The target is a response regulator receiver domain protein from Lunatimonas.

Target sequence: MKSTFSTLIVDDDKLALHYIMRRAKETLIPGDFHVAENGKEAIDKLEDLSDDTDQVLVLLDLNMPVMTGWDFLDLLTGKPYKEKTLVVIVTSSTSQIDKDRSKKYKEVIGYIEKPLATETLREVLYLFDNNLIVTKPD

Starting minibinder sequence: MATPEEYARRFLAALERGDYAEAERILREFMSTHTGEDLQRFMQENPELWQRVFVAMLRNRRFLRMFLEWFESQ

A model of the two together, with the target as the first chain:
């Protein structure tokens, strides 16, 4: 089967979804872009995308009602499609506790404070290196 | 003269074999013989193959870094 790539943007703030979508499209990221306004919708969409998509990038807000970004990550951990999912957290939280917690999830490759800048997303993609960066201290 | 599509397929094949040195040579040869405009045309004309290359570079991020630095210099 051919490899495909999709991006899912998850945020309960519709204005944030719009801005994040625009900034993400300014990168070289291929494939289709999808949105979800809460964690429940996000899990449902990710499951559907995973059936048809080889690799999914999730741009994930942490602070959402009912199902937080952390709840989404915990659910993802139990799914077979986590192996094809990469997560970049895009959130207003500046908490070092949240940053440290995010490092415990293998699929999380970056943590970006809002607002999302195109350069920052590129830096996350640049600096993540499973073969080299894993051996360096934070 | 090799096309961007030919470079992409060779690059993917080298990575599948675990031949990272050859993958690097292929990527550097492409960057030395083609422009950002060539890449943009390739991406539009071969969206599925571009997706495969992008996914492969995500899993081997030193190539993604090399590629993006080259593209931004165009």
């Amino acid at each position: 089967m051919k490899s495909t790539f999709s991006t899912l943007i998850v945020d309960d703030d519709k204005l944030a979804l719009h801005y994040i979508m625009r900034r993400a499209k300014e990168t070289l990221i291929p494939g289709d872009f999808h949105v979800a306004e809460n964690g429940k919708e996000a899990i449902d969409k990710l499951e559907d995308l995973s059936d048809d998509t080889d690799q999914v990038l999730v741009l994930l807000d942490l602070n959402m009602p009912v199902m937080t970004g952390w709840d989404f990550l915990d659910l993802l951990t139990g799914k077979p499609y986590k192996e094809k999912t990469l997560v970049v957290i895009v959130t207003s939280s500046t908490s070092q506790i949240d940053k440290d917690r995010s490092k415990k999830y293998k699929e999380v490759i970056g943590y970006i404070e809002k607002p999302l800048a195109t350069e920052t997303l590129r830096e996350v993609l640049y600096l993540f290196d499973n073969n080299l960066i894993v051996t360096k201290p934070d | 003269m090799a096309t961007p599509e030919e470079y992409a397929r060779r690059f993917l094949a080298a990575l599948e074999r675990g031949d990272y040195a050859e993958a690097e040579r292929i990527l550097r040869e492409f960057m030395s013989t083609h422009t950002g405009e060539d890449l943009q045309r390739f991406m539009q004309e071969n969206p599925e193959l571009w997706q495969r290359v992008f996914v492969a570079m995500l899993r081997n991020r030193r190539f993604l870094r090399m590629f993006l630095e080259w593209f931004e210099s165009q």

Every structure and effect described here was computed by prediction, and none was measured.

The first mutant combined Q51E and L58F in the binder's fourth helix. The starting design had no reliable placement on the target, so neither old residue had known partners. Predicted affinity fell. The added negative charge and aromatic ring left the binder still unplaced, with no contacts to explain the loss.

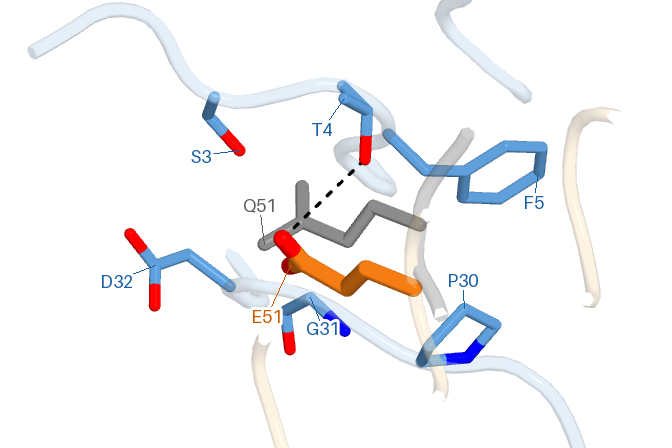
Q51E is shown near target residues T4, F5 and P30, with the old side chain gray, the new one orange and the target's residues blue. Here and below, any dashes link polar atoms that lie close in one sampled model; the text follows the consensus of the predictions, so the two can differ.

F54A and F71K replaced phenylalanines in the fourth and fifth helices of the starting design, again with no known contacts. This pair also lowered predicted affinity, and no settled binding mode emerged. Both mutations removed a large nonpolar surface, which may have left less to bury against the target.

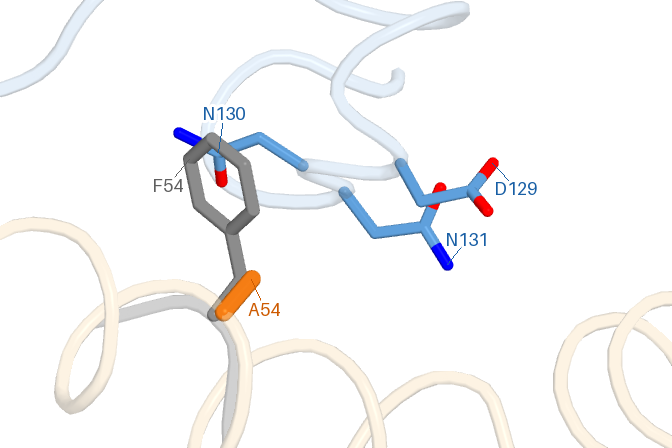
F54A is shown near target residues D129, N130 and N131, with the old binder laid onto the new pose.

W50R and L68Q put polar side chains at another pair of hydrophobic positions in the same helices, whose partners were likewise unknown. Predicted affinity dropped below that of the start. The pose remained uncertain, so a loss of hydrophobic surface was only a possible cause, and the starting sequence stayed the working design.

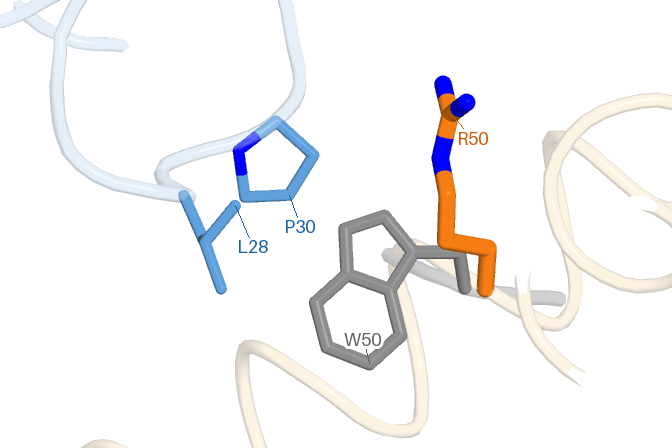
W50R is shown near target residues L28 and P30.

The next mutant joined Q51T in the fourth helix to M66E, L68F and F71Y in the fifth, all at positions without established contacts. Predicted affinity rose, and this became the working design. The binder now had a defined pose. Its T51 lay against target T4 and P30, F68 against R122 and Y126, and Y71 against L28, while E66 had no consistent partner. A compact threonine plausibly suited the target's loops, and aromatic rings can cover both nonpolar side chains and the flat face of an arginine. Since the mutations arrived together, none could be credited alone.

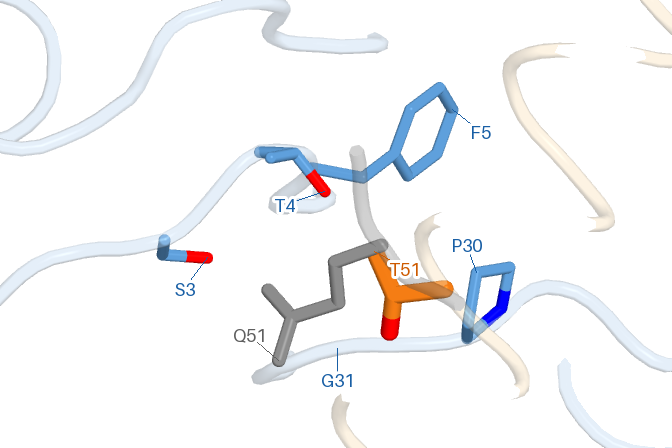
Q51T is shown near target residues T4, F5 and P30.

F68E and E72W altered the fifth helix. Binder F68 had rested on target R122 and Y126, while E72 had formed a salt bridge with R122 and sat near the like-charged E119. The result was a fall in predicted affinity, and the pose became uncertain again. Although a glutamate at 68 could in principle pair with R122, it probably could not replace the ring's packing, and tryptophan could not keep the salt bridge at 72.

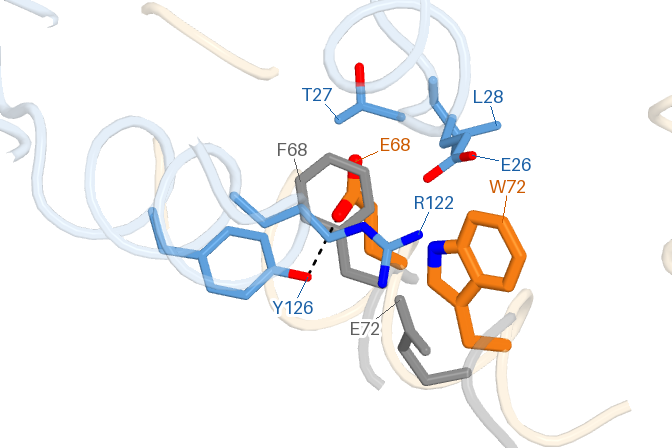
F68E and E72W are shown near target residues L28, R122 and Y126.

R52K was paired with L64E. Binder R52, in the fourth helix, had only grazed target T4, whereas L64, in the fifth, had nestled against L125 and Y126. Predicted affinity fell steeply, and the binder could no longer be placed reliably. L64E was the likelier cause, because a carboxylate pressed against nonpolar side chains gives up water without gaining a partner, but it was not tested separately.

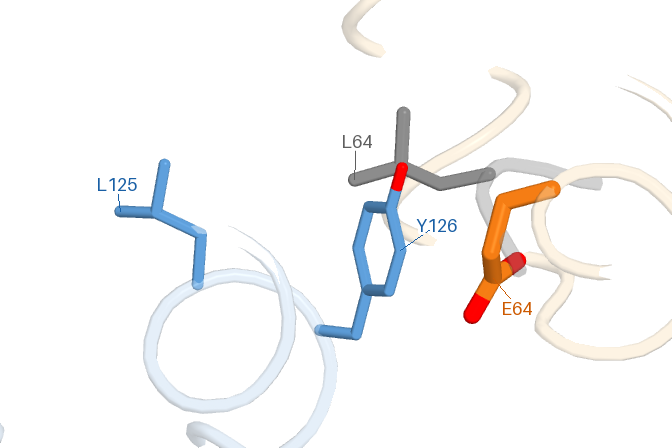
L64E is shown near target residues L125 and Y126.

M43R changed a third-helix residue that touched target L28, and E69R changed a fifth-helix residue with no lasting contact. With these, predicted affinity increased, and both entered the working design. R43 still lay against L28, as the hydrocarbon stem of arginine allows, and R69 brushed Y126. Binder E72 was also no longer close to target E119. Relief of that repulsion, or the added positive charge, may have helped, though the contacts singled out neither.

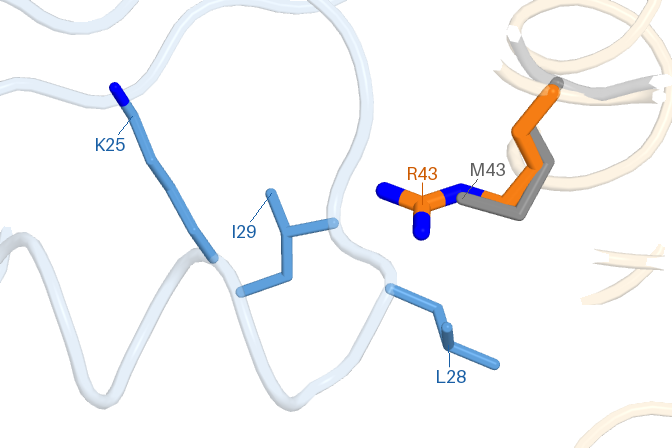
M43R is shown near target residues K25, L28 and I29.

R62D reversed a charge near the start of the fifth helix, where the arginine had no regular contact with the target. Predicted affinity rose again, and the mutation was kept. D62 made no regular contact either, so the interface offered no explanation. Aspartate is often favorable near a helix's amino end, and it may have steadied the binder itself.

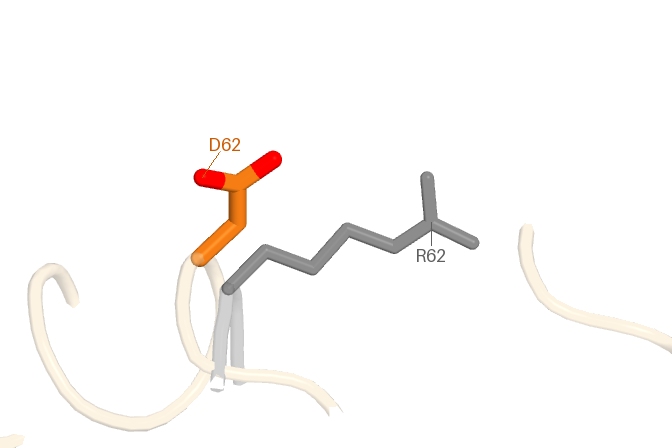
R62D is shown with no target residue close enough to be drawn.

T51Y enlarged the fourth-helix side chain that sat against target T4, F5 and P30. A large drop in predicted affinity followed. The tyrosine kept those neighbors and reached I133 and V134, but the pose shifted. Binder R43 gained a hydrogen bond to the backbone of target I29, and W50 and F68 picked up L28 and T27, respectively. Meanwhile, binder F54 left F5, and R61 lost both its packing and its backbone hydrogen bond at F128. The ring was probably too bulky for the original arrangement, and the new contacts apparently did not repay those it displaced.

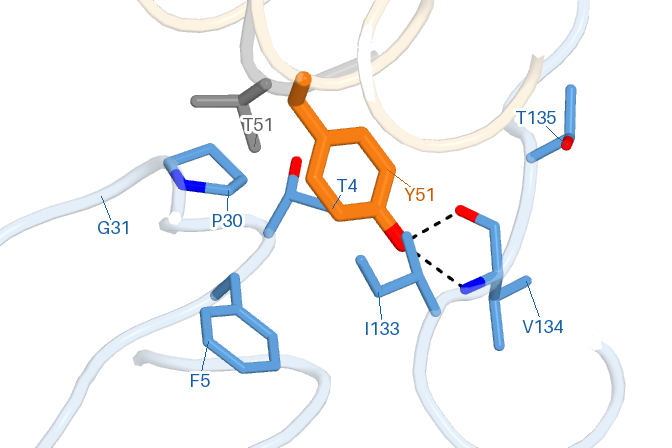
T51Y is shown near target residues T4, F5, P30, I133 and V134.

Y20D and R65K came next. Binder Y20, in the second helix, had no persistent target contact, and R65, in the fifth, leaned on target Y126. This mutant raised predicted affinity and became the working design. D20 remained without a partner, while K65 kept the contact with Y126, as either long basic side chain could. The contacts did not account for the gain. Indeed, binder E72 moved back near target E119, suggesting that this repulsion was tolerable.

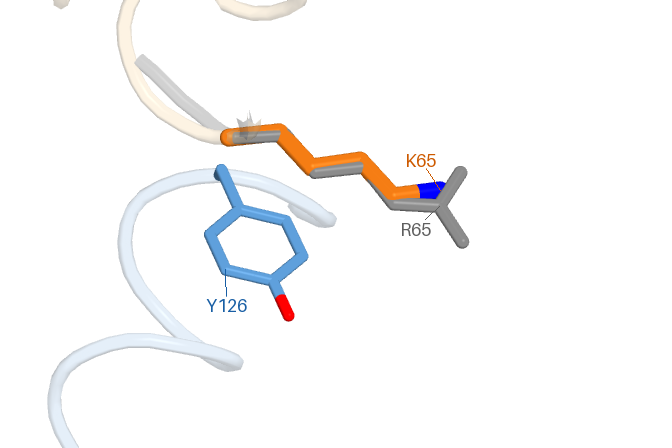
R65K is shown near target residue Y126.

L49I in the fourth helix and N60Q in the following loop were conservative mutations at positions that did not consistently touch the target. Predicted affinity declined, and neither was kept. The new residues also lacked partners, and the loss came even though binder E72 drew away from target E119. Any cause may have lain within the binder, since isoleucine favors helices less than leucine does and asparagine often suits turns.

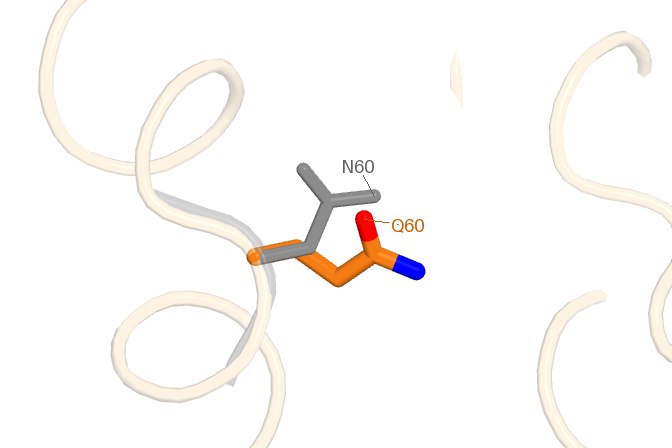
N60Q is shown with no target residue close enough to be drawn.

Another mutant combined R52N, R61M, Y71N and E72W. Binder R52 had just reached target S3. In the fifth helix, R61 had lain against Y126, F128 and N130, with hydrogen bonds to N130 and the F128 backbone. Y71 had covered L28 and R122, and E72, near E119, had packed and formed a salt bridge with R122. Predicted affinity plunged, and no dependable pose remained. Methionine could not supply arginine's hydrogen bonds, asparagine lacked tyrosine's broad face, and tryptophan had no charge for R122. Any or all of these losses could have been responsible.

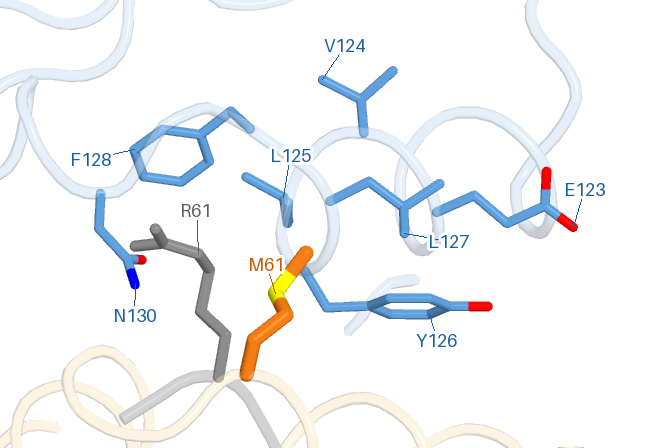
R61M is shown near target residues Y126, F128 and N130, with the mutant laid onto the earlier design's pose.

L58E and K65Y replaced a fourth-helix leucine that contacted target F128 and the lysine that rested on Y126. Here too predicted affinity fell sharply, and the binder's placement became unclear. A charge against the nonpolar ring of F128 was a plausible cause, although the bulkier tyrosine at 65 may have contributed.

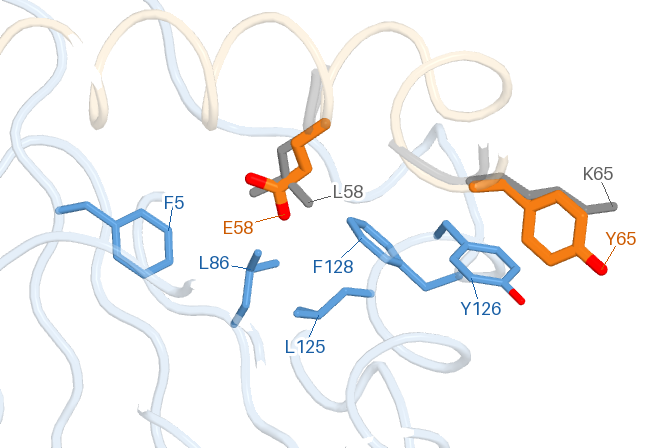
L58E and K65Y are shown near target residues F5, Y126 and F128, with the mutant laid onto the earlier design's pose.

L64K and R69K placed lysines in the fifth helix. Binder L64 had sat against target L125 and Y126, and R69 by then had no stable contact. The fall in predicted affinity was large. K64 hydrogen-bonded to the backbones of L125 and F128 and touched Y126 and F128, K69 reached Y126, and binder R59 gained a backbone hydrogen bond to N130. Binder E72 also left the vicinity of E119. However, position 64 no longer packed against L125, and binder R61 lost its packing with Y126 and F128. The lysine at 64 seemed to intrude on the arginine's site. Mutants with either charge at 64 had now fared poorly, suggesting a preference for a nonpolar residue, though each carried a second mutation.

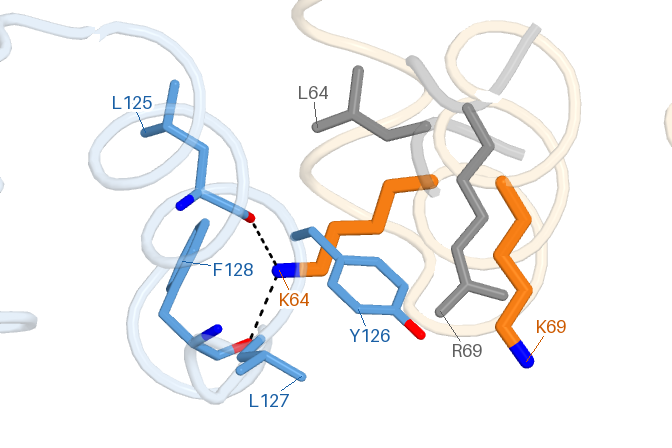
L64K and R69K are shown near target residues L125, Y126 and F128.

L58M exchanged the branched leucine beside target F128 for a longer, more flexible nonpolar chain. On its own, it reduced predicted affinity. M58 kept F128 and extended to I133, which binder R59 also touched. Binder F54 moved from target F5 to L28, and R61 stopped packing against F128. As with T51Y, reaching I133 coincided with losses at F5 and F128, so leucine's shape probably mattered as well as its hydrophobicity.

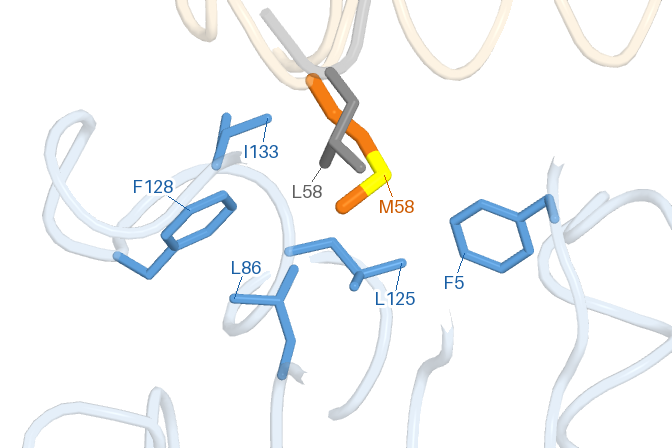
L58M is shown near target residues F5, F128 and I133.

L58A and R61E changed the residues around target F128. Binder L58 had packed against it, while R61 had bonded to its backbone and to N130 and lain along Y126, F128 and N130. Predicted affinity came out far lower, with no trustworthy pose. Alanine was probably too short to cover the ring, and glutamate could not donate arginine's hydrogen bonds and may have been repelled by target D129. Their separate costs were unknown.

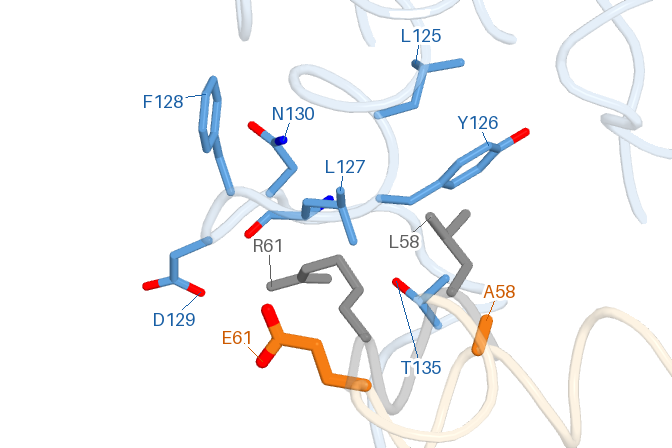
R61E and L58A are shown near target residues Y126, F128, D129 and N130.

R43T and T51A shortened the binder side chains that touched target L28 and the T4 and P30 pair, respectively. Predicted affinity went down. T43 no longer held L28, whereas A51 kept both neighbors, and binder E48 and V55 gained a hydrogen bond and a packing contact with T4, respectively. The lost reach at 43 was the more evident explanation, but a looser fit of alanine at 51 could not be excluded.

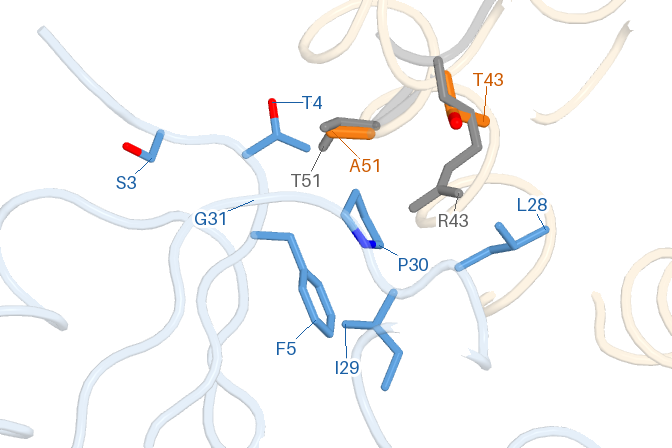
T51A and R43T are shown near target residues T4, L28 and P30.

The best design overall was the one reached with Y20D and R65K, which also carried M43R, Q51T, R62D, M66E, L68F, E69R and F71Y. Its predicted affinity was far above that of the start, and its interface was modelled with confidence.

Final sequence: MATPEEYARRFLAALERGDDAEAERILREFMSTHTGEDLQRFRQENPELWTRVFVAMLRNRDFLKEFFRWYESQ

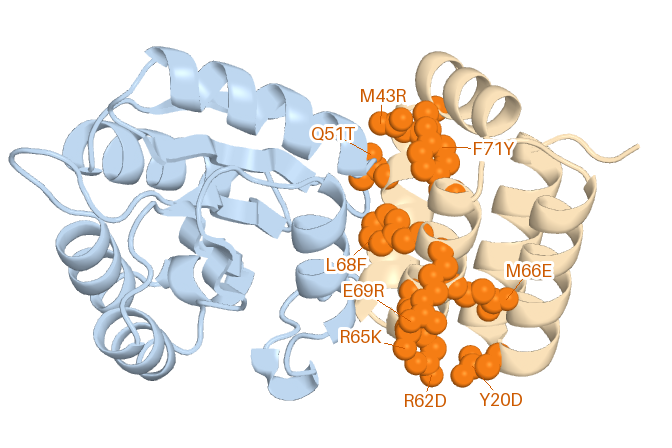
The whole final complex is shown with the target pale blue, the binder pale orange and the side chains that differ from the start as orange spheres.

Against this target, the predictions favored a largely nonpolar face on the binder's fourth and fifth helices, supported by specific polar contacts. In the fourth helix, that meant a compact T51 against target T4 and P30, and leucine at 58 against F128. Between them, binder F54 covered F5, I29 and P30 and V55 touched F5, while W50 lay on P30 and hydrogen-bonded to the L28 backbone. A long side chain at binder position 43 also reached L28.

In the fifth helix, the favored design used arginine at 61 to bond to target N130 and the F128 backbone, leucine at 64 against L125 and Y126, and lysine at 65 along Y126. Aromatic F67, F68 and Y71 gathered around target L28, with F68 extending to R122, L125 and Y126 and Y71 to R122, which also formed a salt bridge with binder E72. Most of these preferences rested on combined mutations or on modelled contacts alone.

The predictions disfavored a bulky ring at 51 and methionine at 58, as well as mutants that put charge at 58, 64 or 68 or removed R61 or E72. Extra contacts tended not to help when they displaced the packing at target F5 and F128, and positions outside the interface, such as binder 62, could still change predicted affinity.